# A minibinder against nuclear transport factor 2

The surface that the binder covered on nuclear transport factor 2 (Candida/Metschnikowiaceae) ran from the start of the chain along the first helix, across a short helix and the loop after it, to a hairpin near the far end of the sequence. The binder, 86 residues long, laid a β-sheet against this surface. All structures and effects described here came from a prediction model, not from measurement, and real binding may differ.

Target sequence: MSVDFNTVATEFCNFYYQQFDNDRSQLGNLYREQSMLTFETSQLQGSKDIVEKLAGLPFAKVAHRISTLDAQPASPQGDILVMVTGELLIDEEQNAQRYSQVFHLIPDGSSYYVFNDIFRLNYS

Starting binder: QTKTLTITVNGETNVGTANATRESDDKASLVFFVPFTNKDGDEVTAFLVVPELELDEDGNIVEAEAEAKYINGDETVDFTIKIKKQ

Co-folded model of the target and the binder:
């Protein structure tokens, strides 16, 4: 089975951020009980705890803008490592914040899920 | 080249966006999203990849039927995908 990992990564990230910006409480099906999120200094495991963290973030409006996206196989097993850099516009702030995010996507059936997710705001 | 496709999932044409990627001279894959209600009653969206679709000499996807499987823990949802050139 041959699928272009760049296409998968690009389409996944576009979907992820559209869903995040529209209603991040609906992201749970992209994670599993074994999934881990590192969000700044917080580490969470499992789709319920991950979604609760994201839904509880202290902003009403957010918009992600991807600046760069890189993807490569994470292992010979078909999983994908994705590195995103971009900008966040939060609420009514005039200046966007820069961020970096890593997704580790694992194939399962005809789909992929996030096994690892690392998010960092870039302060410099 | 972008081509318009009609995609039917389980008898309904409700897939919003589909992207085809050429994998070789005669093969492509399709990435798309399907909303469904999961076992807990939540409305969620499945991210689906259908590999190894045939391409004709003009680079268009040949009409096809495929099966896609979404797995999340002990939940398995099967989708029957029909793809037609519009």
């Amino acid at each position: 089975m041959s699928v272009d990992f760049n296409t998968v990564a690009t389409e996944f990230c576009n979907f992820y951020y559209q869903q995040f910006d529209n209603d991040r409480s609906q992201l749970g099906n992209l994670y599993r009980e074994q999934s881990m999120l590192t969000f700044e200094t917080s580490q969470l495991q499992g789709s319920k705890d991950i979604v609760e963290k994201l839904a509880g973030l202290p902003f009403a409006k957010v918009a992600h803008r991807i600046s760069t996206l890189d993807a490569q196989p994470a292992s010979p097993q078909g999983d994908i490592l994705v590195m995103v850099t971009g900008e966040l516009l939060i609420d009514e702030e005039q200046n966007a914040q820069r961020y970096s995010q890593v997704f580790h996507l694992i194939p399962d059936g005809s789909s992929y899920y996030v096994f690892n997710d690392i998010f960092r705001l870039n302060y410099s | 080249q972008t081509k318009t496709l009609t995609i039917t999932v389980n008898g309904e044409t409700n897939v919003g966006t589909a992207n085809a990627t050429r994998e070789s001279d005669d093969k492509a894959s399709l990435v798309f999203f399907v909303p469904f209600t999961n076992k807990d009653g939540d409305e969620v969206t499945a991210f689906l990849v259908v590999p190894e679709l045939e391409l004709d000499e003009d680079g268009n996807i040949v009409e096809a039927e495929a099966e896609a499987k979404y797995i999340n823990g002990d939940e398995t949802v099967d989708f029957t995908i029909k793809i037609k050139k519009q």

Residues belong to the binder unless identified as the target's. Each variant was compared with the parent, meaning the best design up to that point, and its changes were carried forward only where stated.

Variant 1. Histidine was put in place of Asn72, a fifth-strand residue that hydrogen-bonded to the target's Arg32 and lay against it. The change was predicted to be favorable for binding, and this variant became the parent. His72 gave up the hydrogen bond but rested on both Asn29 and Arg32 of the target, while Glu52 gained contact with the target's Ser2. The broader surface of the ring probably outweighed the lost bond.

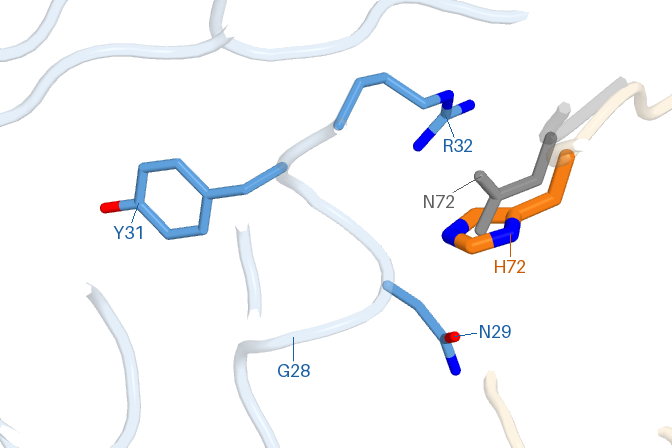
Histidine (orange) in place of Asn72 (gray), with the target's Gly28, Asn29, Tyr31 and Arg32 (blue). In every panel, a dashed line is a polar contact in that particular model; only those that persist from model to model count as bonds in the text.

Variant 2. Isoleucine went in place of Tyr70, which on the fifth strand hydrogen-bonded to the backbone of the target's Asn29 and leaned on its Ser111. What this produced in the model was far weaker binding. No reliable bound arrangement emerged. Isoleucine lacks both the reach and the hydroxyl of tyrosine, so it presumably could not bridge these two parts of the target.

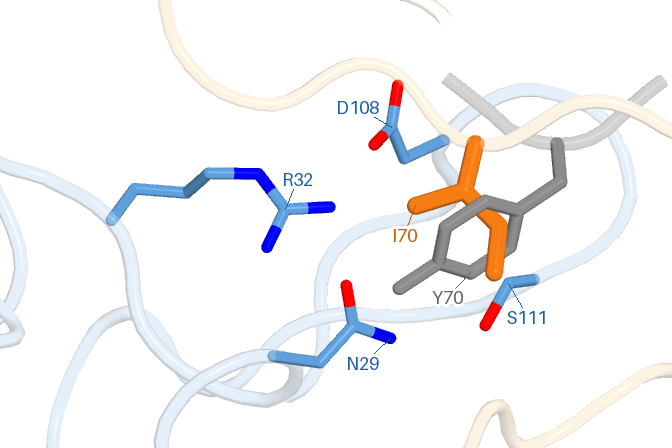
Isoleucine in place of Tyr70, with the target's Asn29, Arg32, Asp108 and Ser111.

Variant 3. This variant had lysine in place of Glu52, a loop residue lying against the target's Ser2. The likely effect, by prediction, was that binding got much weaker. Lys52 only grazed that serine, and Glu23 lost its hydrogen bond to the backbone of the target's Asp4, although Thr21 gained contacts nearby. A positive charge may be unwelcome so near the target's amino terminus.

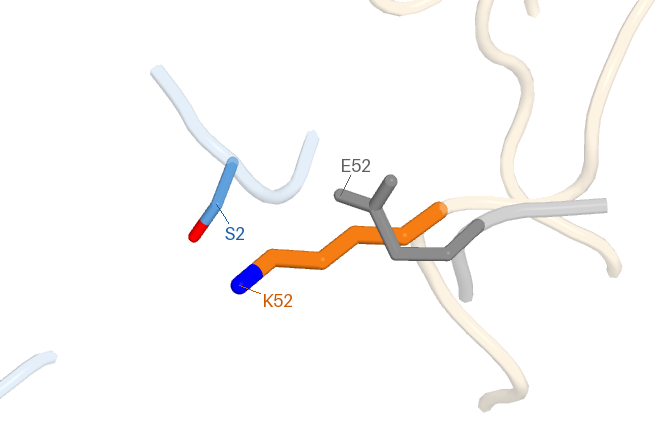
Lysine in place of Glu52, with the target's Ser2.

Variant 4. Tyrosine was put in place of Thr21, which touched the target's Thr7 from the second strand. Modelled target engagement improved, and this variant became the parent. Tyr21 covered both Thr7 and Glu11 of the target and hydrogen-bonded to the glutamate. Phe47 gained contact with the target's Phe15, while Glu23 and Val44 lost contacts. Tyrosine appeared well suited to spanning a turn of the helix, its ring supplying surface and its hydroxyl a partner for the carboxylate.

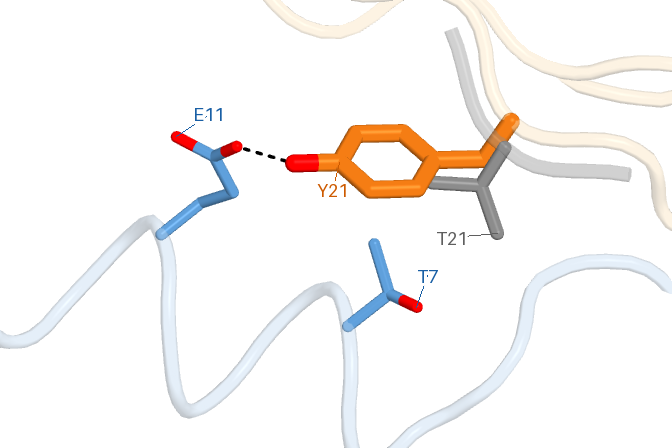
Tyrosine in place of Thr21, with the target's Thr7 and Glu11.

Variant 5. Three changes came together: lysine in place of Glu43, glutamate in place of Pro51 and arginine in place of Ile71. Glu43, on the fourth strand, had skimmed the target's Gln26, and Pro51, in a loop, its Ser2 and Val3. Ile71, on the fifth strand, had lain against the target's Asp108 and Gly109 and made a backbone hydrogen bond to its Arg32. The set was predicted to be favorable for binding, and all three were carried into the new parent. Lys43 had no lasting contact, while Glu51 settled onto the target's Ser2 and Val3. The backbones of Arg71 and Gly73 bonded to the target's Asn29, as Thr45 and Tyr70 lost earlier bonds to it and His72 left the target's Arg32. No single change could be credited.

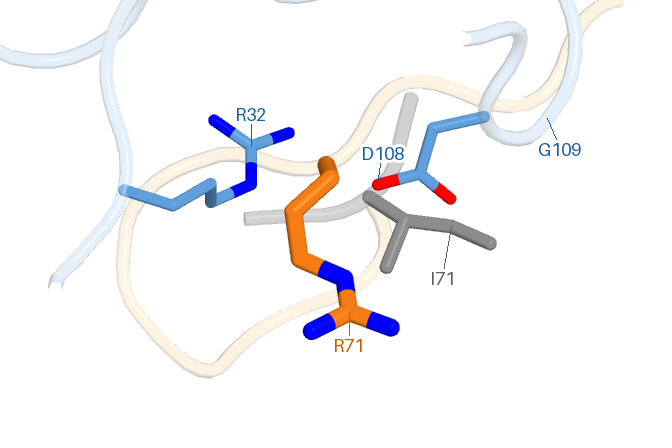
Arginine in place of Ile71, with the target's Arg32, Asp108 and Gly109.

Variant 6. Isoleucine went in place of Thr76, a sixth-strand residue with no consistent target contact. The result was much weaker predicted binding. Ile76 also stayed clear of the target. Elsewhere Val49 gained the target's Tyr112 and Thr45 lost its Gln19, small shifts that did not explain so large a drop.

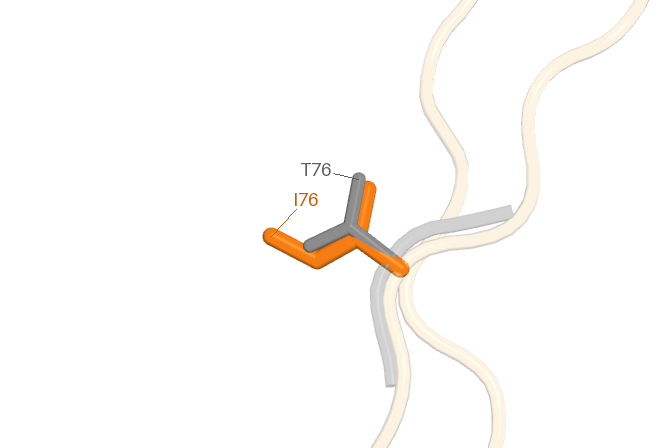
Isoleucine in place of Thr76, with no target residue near enough to draw.

Variant 7. Glutamine was put in place of Phe33, which sat on the third strand against the target's Phe15. Binding was expected to get far weaker. The model could no longer place the binder with confidence. The two phenyl rings had probably formed a central hydrophobic contact that a polar amide could not replace.

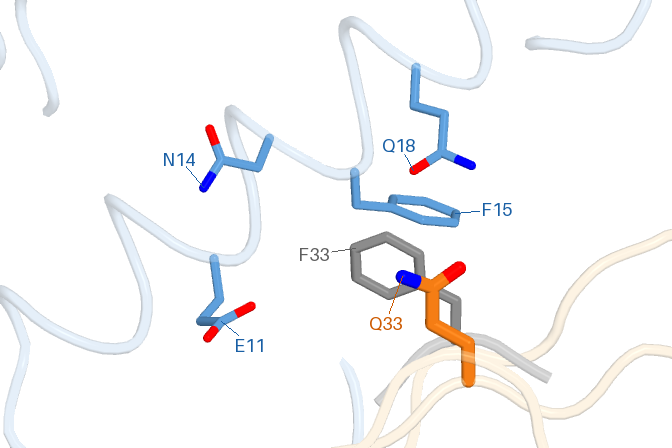
Glutamine in place of Phe33, overlaid on the parent's pose, with the target's Glu11, Asn14, Phe15 and Gln18.

Variant 8. This variant had alanine in place of Thr45, which touched the target's Phe15 and Gln19 from the fourth strand. Computed target engagement was reduced relative to the parent. Ala45 kept the phenylalanine contact but lost the glutamine, and new contacts by Glu23, Phe33 and Val49 did not compensate. A methyl group was probably too short to serve this polar edge of the site.

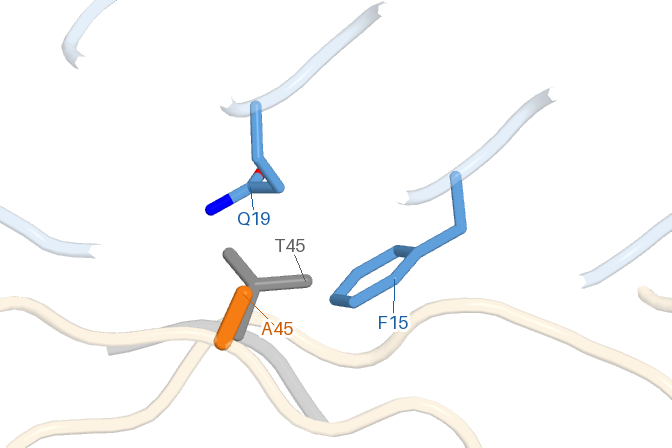
Alanine in place of Thr45, with the target's Phe15 and Gln19.

Variant 9. Phenylalanine went in place of Val31, a third-strand residue resting on the target's Glu11. The change was predicted to be strongly unfavorable for binding. Phe31 touched more of the target, reaching Val3, Thr7, Val8 and Glu11, but Glu23, Thr45 and Val49 each lost a contact while others formed. The ring may have crowded a space that valine already filled, disturbing the fit of the sheet.

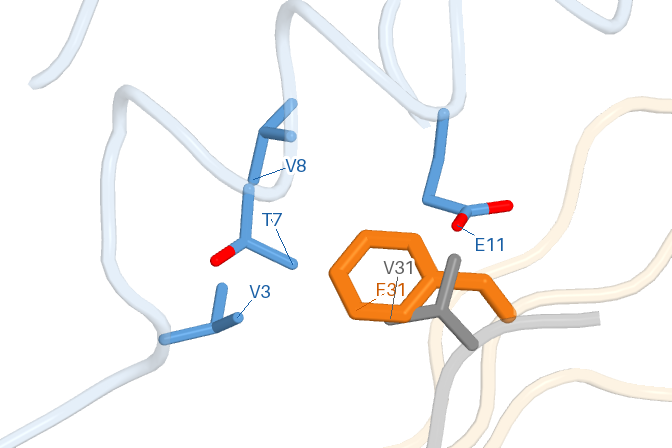
Phenylalanine in place of Val31, with the target's Val3, Thr7, Val8 and Glu11.

Variant 10. The changes were lysine in place of Phe33, phenylalanine in place of Glu51 and glutamine in place of Lys69. Phe33 had touched the target's Phe15, Glu51 its Ser2 and Val3, and the fifth-strand Lys69 had bonded through its backbone to the target's Ser110. What the combination produced in the model was far weaker binding. No trustworthy complex was obtained. Given variant 7, losing Phe33 could have been enough, but the three effects were not separable.

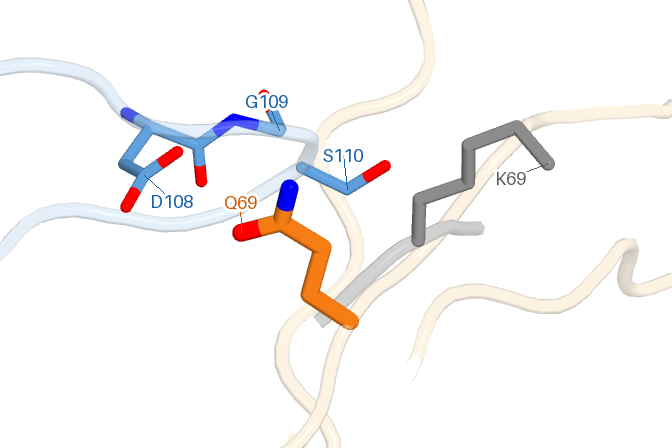
Glutamine in place of Lys69, overlaid on the parent's pose, with the target's Asp108, Gly109 and Ser110.

Variant 11. Aspartate alone was put in place of Lys69, whose backbone paired with the target's Ser110. The expected effect was that binding got much weaker. Asp69 kept the backbone bonds, added a side-chain bond to that serine and touched the target's Gly109, while Thr45 lost the target's Gln19. The local gains did not account for the result; repulsion from the target's nearby Asp108 was one possibility.

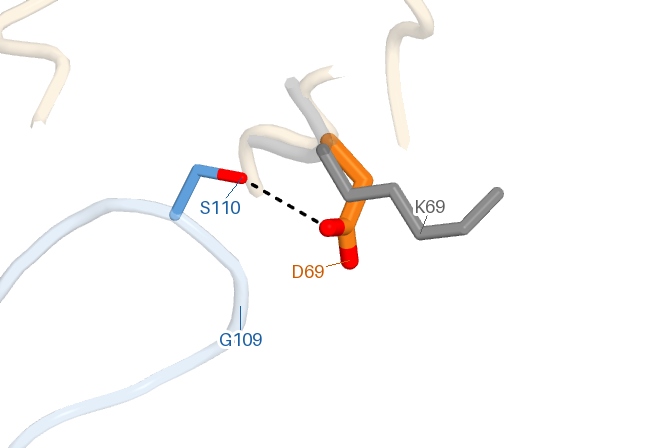
Aspartate in place of Lys69, with the target's Gly109 and Ser110.

Variant 12. Alanine in place of Thr45, aspartate in place of Lys69 and isoleucine in place of Tyr70 were combined. The old residues had engaged the target's Phe15 and Gln19, its Ser110, and its Asn29 and Ser111, respectively. Modelled target engagement fell far below the parent's. The binder shifted: Ala45 left the first helix for backbone bonds to the target's Gln26 and Asn29, Asp69 kept its backbone pairing, and Ile70 made only glancing contacts. Each change had also been unfavorable alone, and none appeared to rescue another.

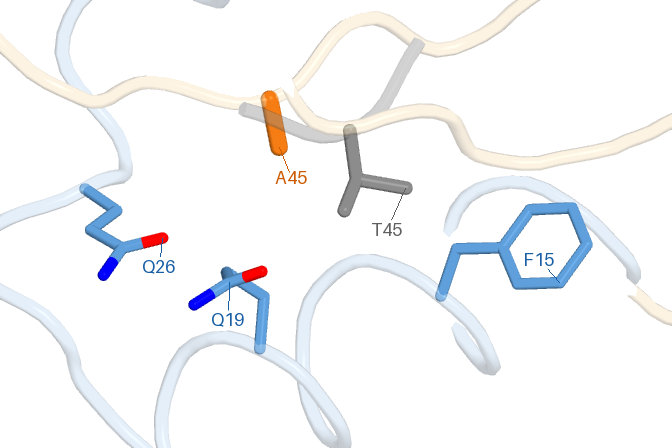
Alanine in place of Thr45, with the target's Phe15, Gln19 and Gln26.

Variant 13. Alanine went in place of Ser29, which touched the target's Val3 from the third strand. This was predicted to be very unfavorable for binding. Ala29 kept the contact, and Glu23 and Glu51 gained bonds to that valine's backbone, though Val49 lost touch with it and Thr45 with the target's Gln19. The contacts offered no clear reason why removing one hydroxyl cost so much.

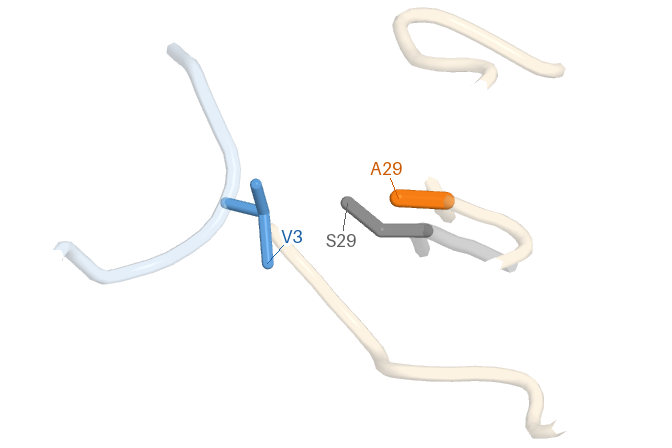
Alanine in place of Ser29, with the target's Val3.

Variant 14. This variant had isoleucine in place of Asp26, tyrosine in place of Phe47 and lysine in place of Leu48. Asp26, in a loop, had no regular contact. On the fourth strand, Leu48 brushed the target's Ser110, while Phe47 nestled among the target's Glu11, Phe12 and Phe15 and made a backbone bond to its Ser111. Together the changes gave far weaker predicted binding. The model found no dependable placement. An added hydroxyl in the largely hydrophobic pocket around Phe47 was a plausible cause, but was not tested alone.

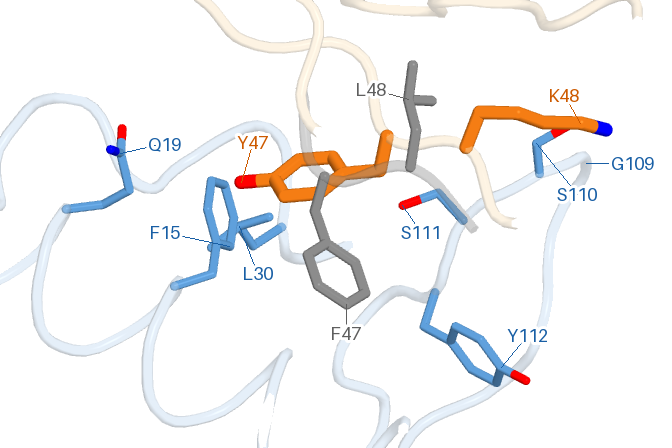
Tyrosine in place of Phe47 and lysine in place of Leu48, overlaid on the parent's pose, with target residues including Phe15, Leu30, Ser110, Ser111 and Tyr112.

Variant 15. Leucine was put in place of Glu51, the loop residue against the target's Ser2 and Val3. Binding was expected to get much weaker. Leu51 held only the valine, while Glu23 lost the target's Ser2 and Thr45 its Gln19. An acidic side chain probably suited the target's exposed amino-terminal end better than a hydrophobic one.

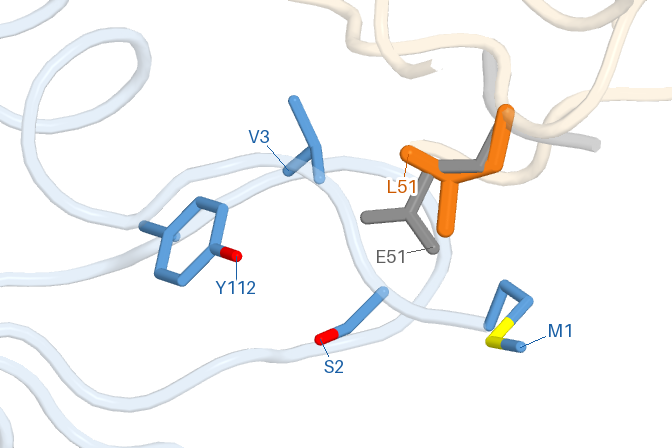
Leucine in place of Glu51, with the target's Met1, Ser2, Val3 and Tyr112.

Variant 16. Phenylalanine went in place of Pro35, a third-strand residue without persistent target contact. Predicted target engagement was reduced. Phe35 did not engage the target either, and the only new contact was between Val49 and the target's Tyr112. The interface left the result unexplained, though proline may have helped shape the strand.

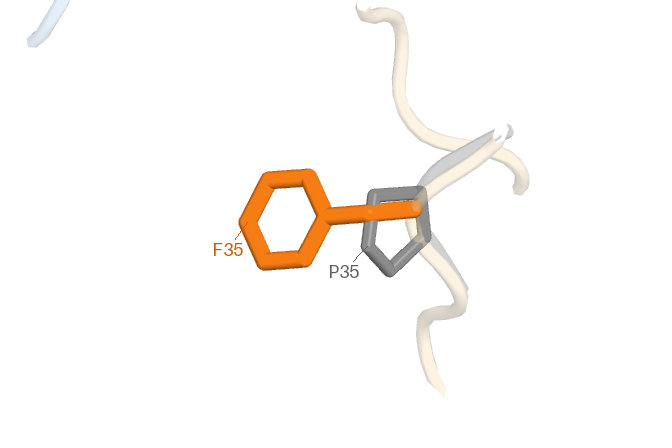
Phenylalanine in place of Pro35, with no target residue near enough to draw.

Variant 17. Aspartate was put in place of Glu52, which in this parent only brushed the target's Met1 and Ser2. The change was predicted to be roughly neutral for binding, and the parent was retained. Asp52 made the same faint contacts. Alongside the lysine in variant 3, this suggested that charge mattered more here than length.

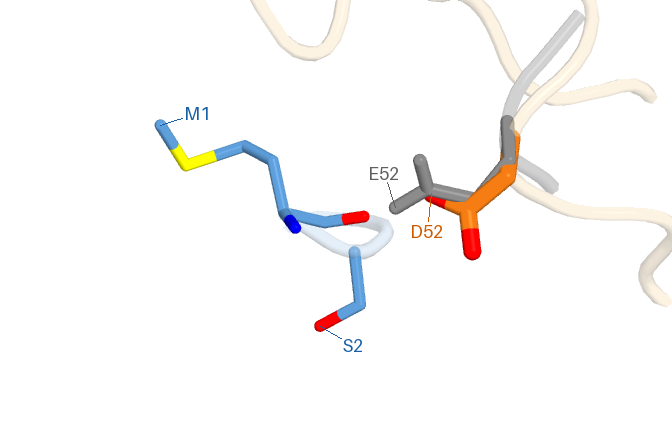
Aspartate in place of Glu52, with the target's Met1 and Ser2.

Variant 18. This variant had glutamate in place of Thr45, the neighbor of the target's Phe15 and Gln19. What it produced in the model was essentially unaltered binding, so the parent stayed. Glu45 kept the phenylalanine contact and hydrogen-bonded to the target's Gln18 and Gln19, but Tyr70 and Arg71 lost their bonds to its Asn29. Gains and losses may have cancelled. Unlike alanine, both threonine and glutamate could reach the glutamine edge.

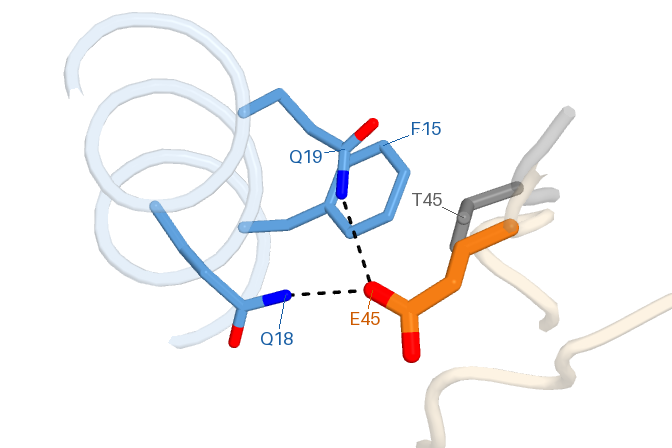
Glutamate in place of Thr45, with the target's Phe15, Gln18 and Gln19.

Variant 19. Serine went in place of Tyr21, which covered the target's Thr7 and Glu11 and hydrogen-bonded to the latter. The likely effect, by prediction, was that binding got far weaker. Ser21 touched the target's Asp4 and Thr7 but, like the original threonine, fell short of its Glu11. A hydroxyl apparently helped here only on a side chain long enough to deliver it.

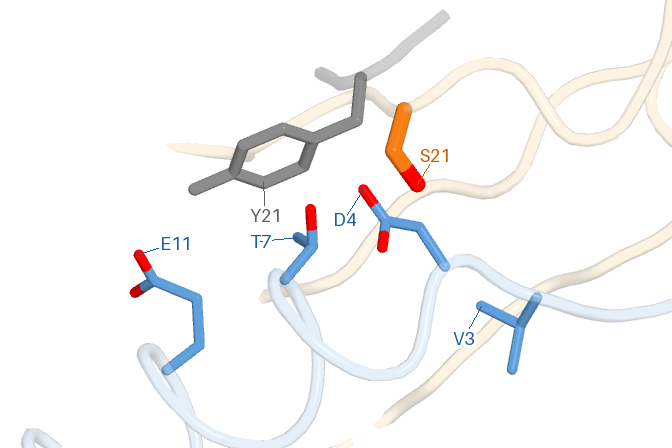
Serine in place of Tyr21, with the target's Val3, Asp4, Thr7 and Glu11.

The best design was variant 5, carrying Tyr21, Lys43, Glu51, Arg71 and His72. Its interface was modelled with confidence, and its predicted binding was far better than that of the starting binder.

Final binder: QTKTLTITVNGETNVGTANAYRESDDKASLVFFVPFTNKDGDKVTAFLVVEELELDEDGNIVEAEAEAKYRHGDETVDFTIKIKKQ

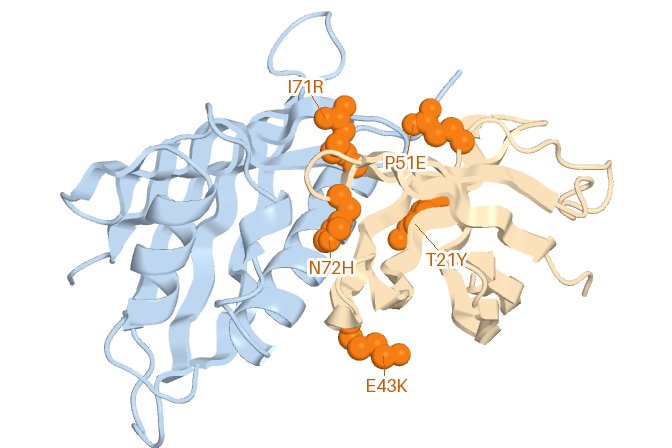
The final complex, with the target pale blue, the binder pale orange and the side chains that differ from the start as orange spheres.

Against this target, the predictions favored aromatic side chains along the first helix: Phe33 on the target's Phe15, Phe47 among its Glu11, Phe12 and Phe15, and Tyr21 across its Thr7 and Glu11. Between them, position 31 did better with a compact valine, and position 45 with a polar residue able to reach the target's Gln19. At the target's amino terminus they favored serine at 29, glutamate at 51 and either acid at 52. On the other flank, the backbones of Val49 and Lys69 paired with the target's Ser110, while Tyr70, Arg71, His72 and Gly73 gathered around its Asn29, with tyrosine preferred at 70 and histidine at 72.

The predictions argued against polar residues at 33, short ones at 21 or 45, a bulky ring at 31, leucine at 51, isoleucine at 70 and charge reversal at 52 or 69. Hydrophobic replacements at 35 and 76 were also disfavored despite lying off the interface, and extra contacts alone were a poor guide to predicted binding.